Biochemist: The surface our antibody Fv covers is a set of strands and nearby loops, plus the N-terminus, of a toxin from Rhodococcus.

The target: MSGDAGIYAAEHHVYVADLDHDNPARQFRLGVDPNERLLELVVLRYDSGNELLIHAMKARSQDVDLL

The starting binder: VH: EVQLVESGAEVKKPGSSVKVSCKASGDTFPYDEESWVRQAPGQGLEWMGGIDTDDDDTNYAQKFQGRVTITADESTSTAYMELSSLRSEDTAVYYCARHLYLFSVETGGLYVEEVWGQGTTVTVSS VL: QSALTQPASVSGSLGQSVTISCTGSSSDDGDRYVVSWYQQHPGKAPNLMIYDTMRTSGVSNRFSGSKSGNTASLTISGLQAEDEADYYCSSFNFFTPIVFGGGTKLTVL

Modelled complex:
């Protein structure tokens, strides 16, 4: 997965959920990449306002149930 | 439990190539990526490259660009790292490692798992 | 990505705490990279202990990780004999290659 596709999908999310908090905050997203694929993503959110994408892959079948 | 088993030790001449295999066995899960890391005798860890299992996208450390090729064969749960144009400074233990994110939106849990092979000793000598 | 700098060695007595630092360049902000910590015993493969500030499965809460600016820290409390090992930090970002620190030998006195 290219980082560009993952960043695009993280910005074009259709679902967002908070995961268990630790510092930093952790967020699960489903987003659509430039090729219209649904991706699952995990983003770390820091107190500075910075976001760090740590996981991006094609959405699994269980992810569809969240929509 | 997932286990990664690497191919056996190799002795190579300068200028040749080596191809190390890394086979997953046991209770296998889908994994996000596999990395290759080497360690020369008495030295630290050095990342060589990795492969994304989602689309077989590869990324290589600049030092190894053009000499390393990483591939995966899902049908055998085996990945390969091939290093060409070997030199004596390539003498090292070569590790494979698999990385996986496990999370549950329902419980909010996020867990990171990483499994390493036992290492393959490659000796390059004239 | 620039090198990650670790002290070559640290020591501590049984039951005490030690802290191992991992410092990147001024452009290596902790908010832009995951910093991980690995433990390696002689003759063994490395074992991932901390991913960013999160302990991996089965790792004792005696191990904790933190980050501030371009520096990450691994703190080991209640030192035990089996903690004697080499420790490496590493950095990860989707856009840059993974980098390892030079490693720190922990001696338990």
């Amino acid at each position: 997965m290219s980082g560009d596709a993952g960043i695009y999908a993280a910005e074009h999310h259709v679902y967002v959920a908070d995961l268990d908090h630790d510092n930093p905050a952790r967020q699960f997203r489903l987003g659509v990449d430039p090729n219209e694929r649904l991706l699952e993503l995990v983003v770390l959110r820091y107190d500075s306002g910075n976001e760090l994408l740590i996981h991006a892959m094609k959405a699994r079948s269980q992810d569809v149930d969240l929509l | 439990e997932v286990q990664l088993v690497e191919s056996g030790a190799e002795v190579k001449k300068p200028g040749s190539s080596v191809k190390v295999s890394c086979k997953a066995s046991g209770d296998t899960f889908p994994y996000d990526e596999e990395s290759w890391v080497r360690q020369a005798p008495g030295q630290g860890l050095e990342w060589m490259g990795g492969i994304d299992t989602d689309d077989d996208d590869t990324n290589y450390a600049q030092k190894f660009q053009g000499r390393v090729t990483i591939t995966a064969d899902e049908s055998t749960s085996t990945a390969y790292m091939e290093l060409s144009s070997l030199r004596s400074e390539d003498t090292a233990v070569y590790y494979c490692a698999r990385h996986l994110y496990l999370f549950s939106v329902e419980t909010g849990g996020l867990y990171v798992e990483e499994v390493w092979g036992q290492g393959t000793t490659v000796t390059v000598s004239s | 990505q620039s090198a990650l700098t670790q002290p070559a060695s640290v020591s501590g007595s049984l039951g005490q705490s030690v802290t191992i630092s991992c410092t990147g360049s001024s452009s290596d902000d902790g908010d832009r990279y995951v910093v991980s910590w690995y433990q390696q015993h002689p003759g063994k493969a490395p074992n991932l202990m901390i991913y960013d500030t999160m302990r991996t499965s089965g790792v004792s809460n005696r191990f904790s990780g933190s980050k501030s600016g371009n520096t990450a820290s691994l703190t080991i409390s209640g030192l035990q004999a089996e903690d004697e090992a080499d420790y490496y930090c590493s950095s990860f970002n989707f856009f840059t290659p993974i980098v390892f620190g030079g490693g720190t030998k922990l001696t338990v006195l």

Structural biologist: Every structure and binding outcome here is computed, not measured. Numbering runs sequentially along each chain; binder residues carry VH or VL, and the rest are the target's.

Biochemist: Say whether VH V105→Y / VL Y33→V / VL M54→D raises binding.

Structural biologist: It doesn't; predicted binding is flat, so the start remains our baseline. VH Y105 keeps F28 but trades Y15 and L66 for R60, Q62 and a hydrogen bond to D63. VL D54 replaces packing against R26 with a salt bridge, and VL V33 only grazes L52. The pose shifts, and gains may offset losses.

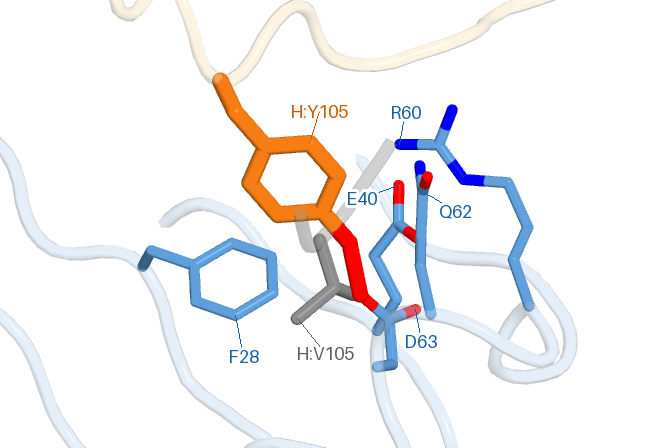
VH V105→Y near F28, R60, Q62 and D63, with the old binder overlaid on the new pose, old side chain gray, new orange and target blue. Throughout, dashed lines are the polar contacts of just the one model drawn; only those that persist from model to model count as bonds in the text.

Biochemist: Could VH D32→P / VL R32→Y / VL F94→L give a tighter hold?

Structural biologist: No, a looser one is predicted. VL F94 lies against G3, I54 and H55, while the other two hardly reach the target. Leucine may cover less surface, or proline may strain its loop, but no reliable pose emerges to tell.

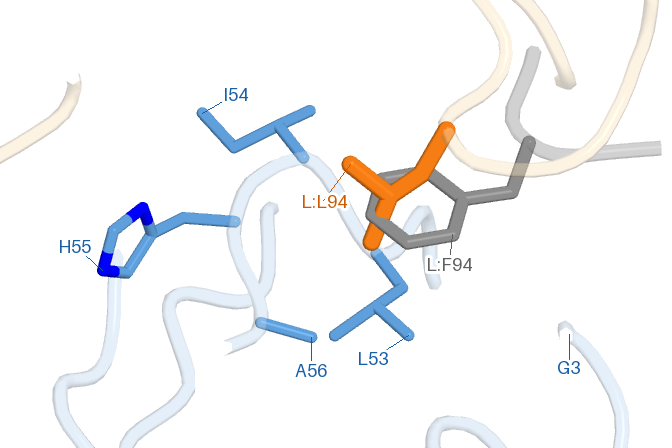
VL F94→L beside G3, I54 and H55.

Biochemist: Is VL D31→S better, worse or the same as the baseline?

Structural biologist: Worse, by prediction. The aspartate nestles against Y46 and N50 and hydrogen-bonds to S48. Serine may be too short to do both, though its placement is uncertain.

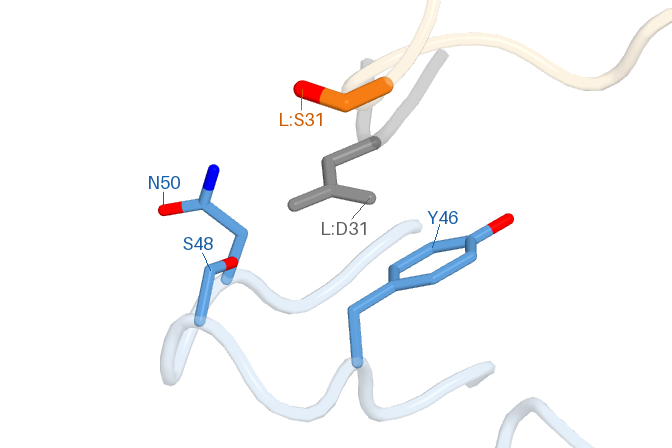
VL D31→S overlaid on the earlier pose, with Y46, S48 and N50.

Biochemist: Does the Fv bind better with VH S104→T?

Structural biologist: No, it is expected to bind worse. This CDR-H3 serine only brushes L19, and the variant has no dependable pose, so contacts don't explain the drop.

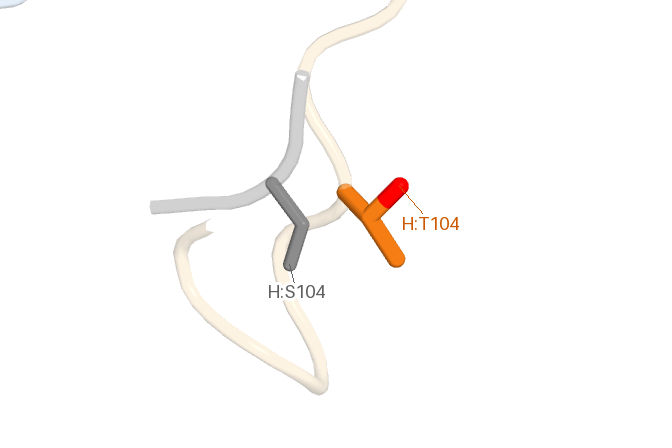
VH S104→T, with no target residue close enough to draw.

Biochemist: How would you describe the impact of VH D54→K / VH D57→I / VH Y101→W?

Structural biologist: Strongly negative, in the prediction. VH D54 hydrogen-bonds to the K58 backbone, VH Y101 bonds to the I54 backbone and packs against I54 and H55, and VH D57 skims M1 and S2. Lysine might repel K58 and tryptophan might crowd the strand, but the new geometry is unresolved and neither is tested alone.

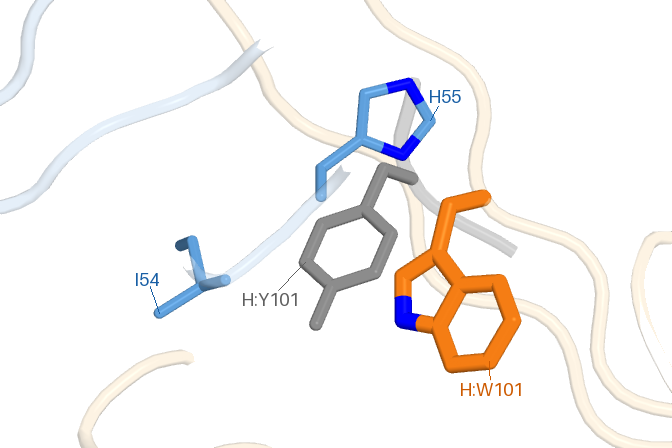
VH Y101→W beside I54 and H55.

Biochemist: Does VL D31→A bring stronger binding than the baseline's?

Structural biologist: No, computed binding weakens. The pose is uncertain, but a methyl group cannot supply aspartate's hydrogen bond to S48.

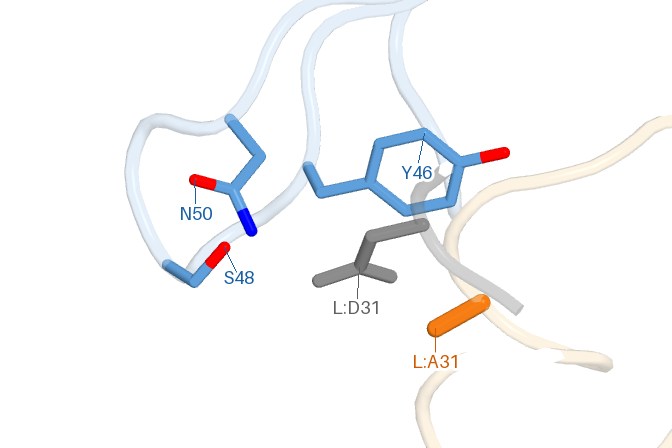
VL D31→A with Y46, S48 and N50.

Biochemist: Say whether VH D57→E / VH T107→G / VL D31→G raises binding.

Structural biologist: It doesn't; it lowers predicted binding. VH D57 and VH T107 only graze the N-terminus and D20, respectively. Removing the VL side chain that meets Y46, S48 and N50 looks costlier, though this round neither isolates it nor yields a clear pose.

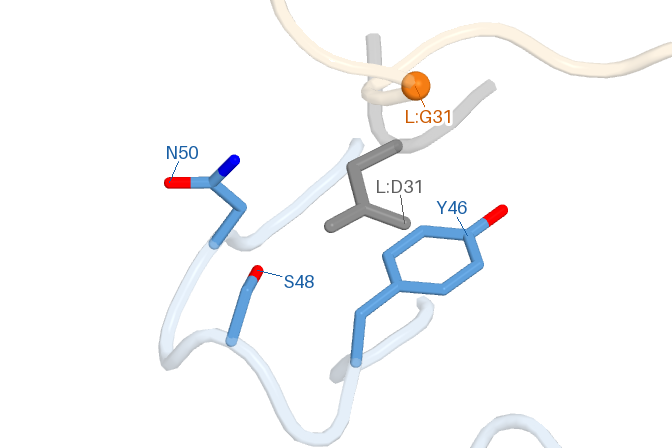
VL D31→G overlaid on the earlier pose, with Y46, S48 and N50.

Biochemist: Could VL G30→N tighten the hold?

Structural biologist: No, the modelled hold loosens. The glycine scarcely meets Y46, and asparagine cannot be placed reliably. Perhaps CDR-L1 needs glycine's backbone freedom to position VL D31.

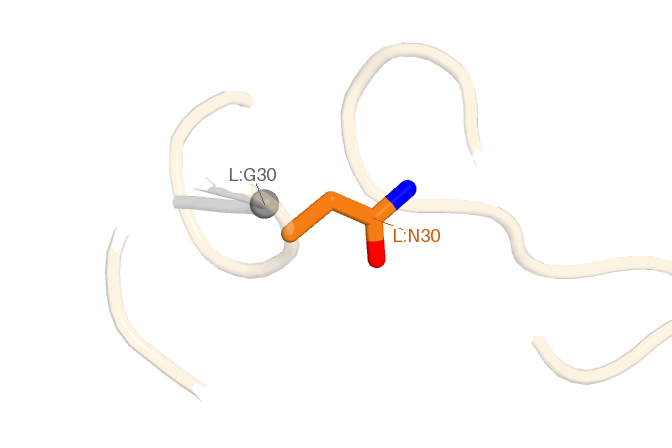
VL G30→N, with no target residue near enough to show.

Biochemist: Is VL D31→G alone better, worse or the same?

Structural biologist: Worse, as computed. No trustworthy pose results, but losing the side chain that bonds to S48 is costly even without the two VH edits.

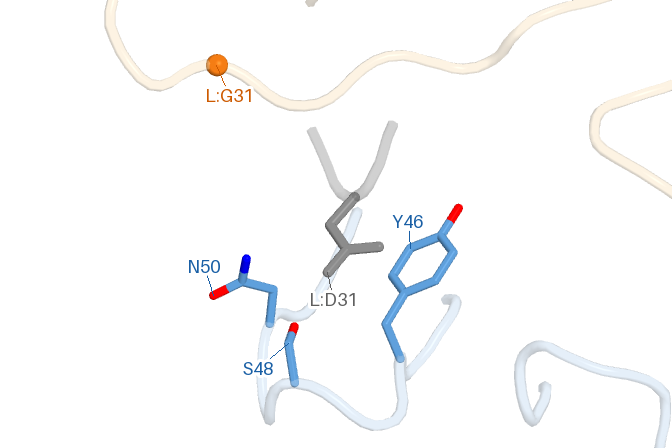
VL D31→G alone, superposed on the earlier pose beside Y46, S48 and N50.

Biochemist: Does the Fv bind better with VH L110→Y / VL D31→I / VL T53→Y?

Structural biologist: No, predicted binding is worse. VH L110 rests against R26, VL T53 grazes P24, and VL D31 bonds to S48. The tyrosines add bulk and isoleucine removes a polar group, but without a settled pose I cannot apportion the loss.

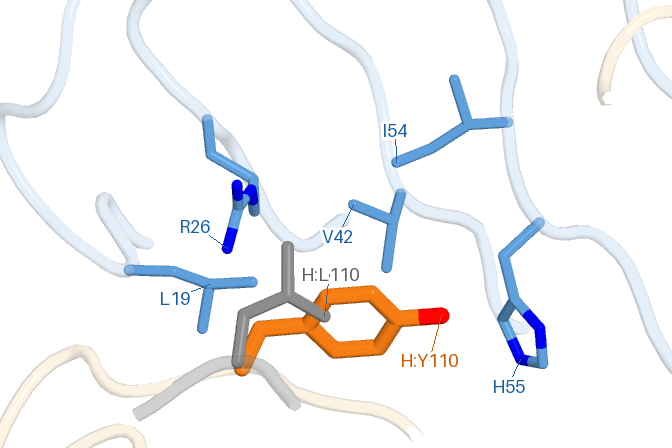
VH L110→Y near L19, R26 and V42.

Biochemist: What is the impact of VL D31→I by itself?

Structural biologist: Negative, the prediction says. Its contacts are uncertain, but isoleucine's side chain cannot hydrogen-bond to S48. With serine, alanine and glycine also losing, I infer that this site favors aspartate's reach and polarity together.

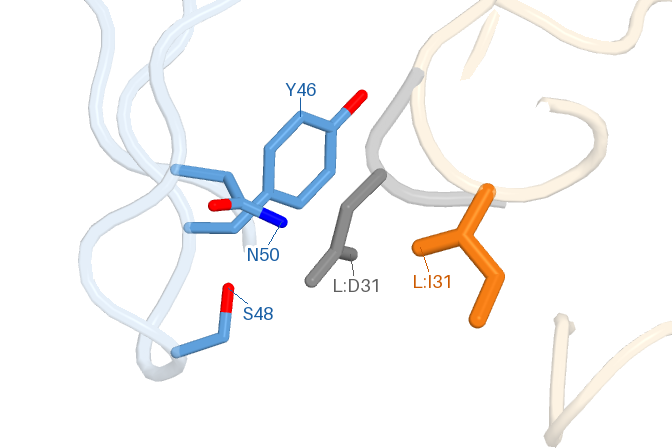
VL D31→I overlaid on the earlier pose, with Y46, S48 and N50.

Biochemist: Does VL Y33→W bring stronger binding?

Structural biologist: No, modelled binding weakens. The tyrosine only skirts Y46 and L52, and tryptophan's position is unclear, so contacts offer no explanation.

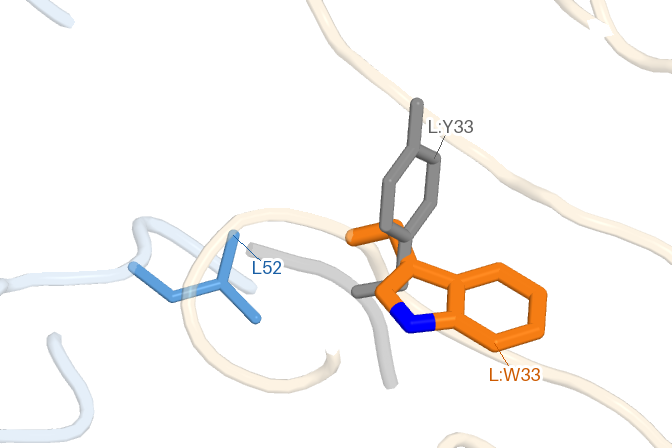
VL Y33→W beside L52.

Biochemist: Say whether VH D52→Y raises binding.

Structural biologist: It does, by prediction, and this becomes the baseline. Aspartate's hydrogen bond to the M1 backbone goes, and tyrosine merely brushes M1. The gains appear elsewhere: VH P30 packs against M57, while VH D32 meets H55 and bonds to the A56 backbone. The ring may help indirectly, by settling the neighboring loop against that strand.

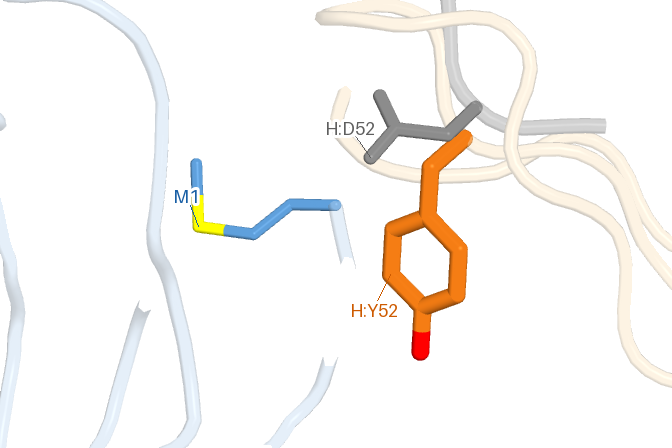
VH D52→Y beside M1.

Biochemist: Could VH Y101→I / VL F94→Y / VL T96→S tighten that baseline's hold?

Structural biologist: Yes, a far tighter hold is predicted, and all three carry forward. VH I101 still packs against I54 and H55, without tyrosine's hydrogen bond. VL Y94 keeps L53 and I54 but leaves G3, and neither VL T96 nor its replacement makes steady contact.

Elsewhere, VH L110 gains V42 and VH D55 bonds to the S2 backbone, while VH D32 loses its A56 bond and VH D54 a salt bridge to R37. The smaller isoleucine may let CDR-H3 seat more snugly, but no edit can take sole credit.

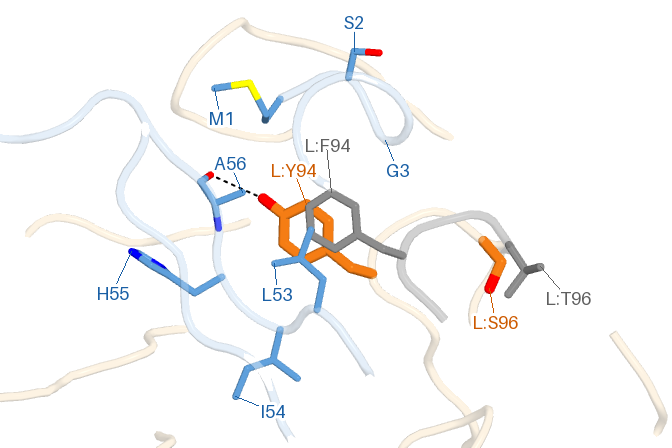
VL F94→Y / VL T96→S with G3, L53, I54 and H55.

Biochemist: Is VH H99→L / VH L102→D / VL R32→Y better, worse or the same?

Structural biologist: Worse, in the prediction. Neither VH position had a steady target contact; now VH D102 forms a salt bridge with R60. VL Y32 packs against N50, which arginine only grazed. Despite these and other gains, VH D54 loses M57 and its K58 backbone bond, and VH D55 its M1 backbone bond. Loosening CDR-H2 may outweigh the new contacts.

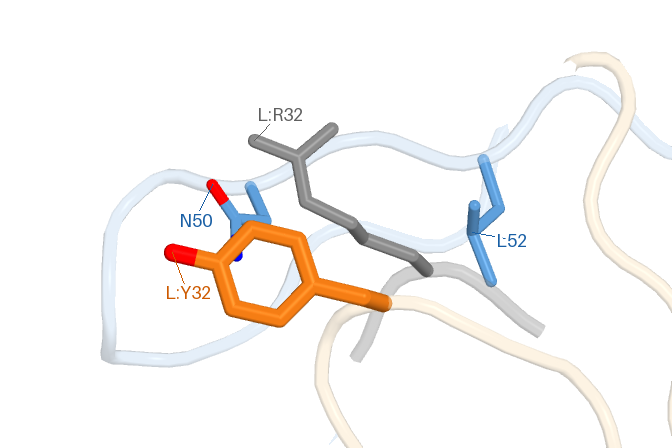
VL R32→Y, within the triple edit, beside N50 and L52.

Biochemist: Does the Fv bind better with VL R32→Y alone?

Structural biologist: No, computed binding is worse. Tyrosine again settles against N50, but VL Y51 loses its packing against I54. A contact at the rim may be poor payment for a hydrophobic one on the strand.

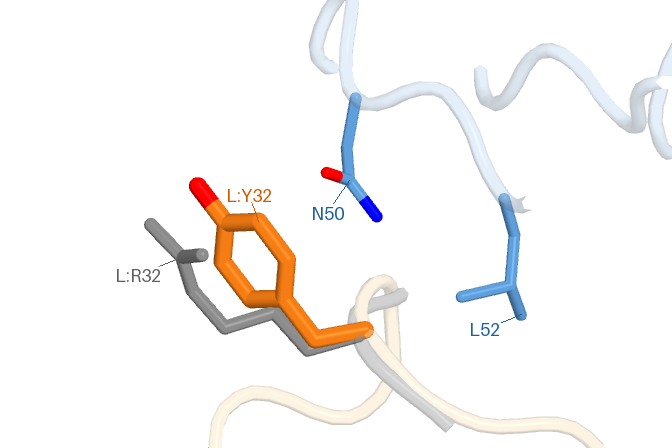
VL R32→Y alone beside N50 and L52.

Biochemist: How would you describe the impact of VH I101→F?

Structural biologist: Negative, as modelled. Phenylalanine keeps I54 and H55, but VH L110 loses V42 and VL T53 loses its bond to the N23 backbone. The V42 contact is also absent with tyrosine here, suggesting that a ring hinders close seating.

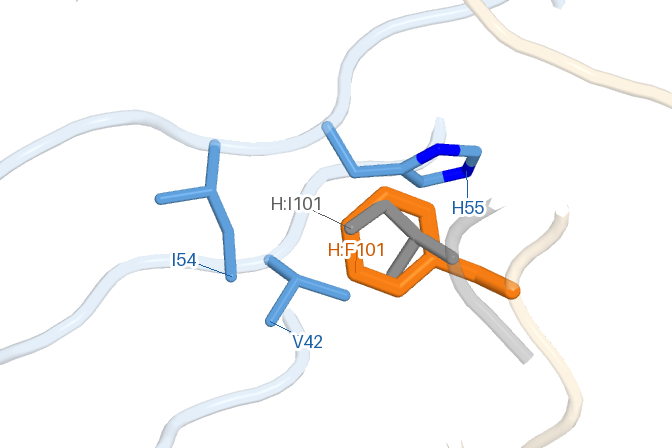
VH I101→F with V42, I54 and H55.

Biochemist: Which design comes out best overall?

Structural biologist: The one carrying VH D52→Y / VH Y101→I / VL F94→Y / VL T96→S. It is predicted to bind far better than the start, with moderate confidence in its interface.

Its sequence: VH: EVQLVESGAEVKKPGSSVKVSCKASGDTFPYDEESWVRQAPGQGLEWMGGIYTDDDDTNYAQKFQGRVTITADESTSTAYMELSSLRSEDTAVYYCARHLILFSVETGGLYVEEVWGQGTTVTVSS VL: QSALTQPASVSGSLGQSVTISCTGSSSDDGDRYVVSWYQQHPGKAPNLMIYDTMRTSGVSNRFSGSKSGNTASLTISGLQAEDEADYYCSSFNYFSPIVFGGGTKLTVL

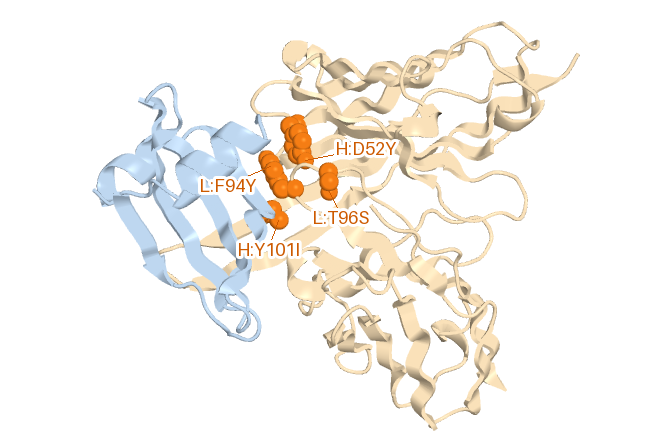
The final complex, target pale blue and binder pale orange, with side chains that differ from the start as orange spheres.

Biochemist: What does this target want from a binder?

Structural biologist: The predictions favor hydrophobic cover across the strands: VH I101 against I54 and H55, VH F103 and VH V105 around F28, VH L110 reaching V42, and aromatic VL Y94 over L53 and I54. Nearby, VL F95 covers G3 and I7.

Around that core they favor polar anchors: VL D31 at S48, VL D52 and VL K67 at Y46, and VH D54, VH D55 and VH G108 bonding to target backbone. Tyrosine is preferred at VH 52 despite little direct contact.

They argue against replacing VL D31, putting a ring at VH 101 or tyrosine at VL 32, and assuming that lightly contacting residues such as VL G30, VL Y33 and VH S104 are free to grow.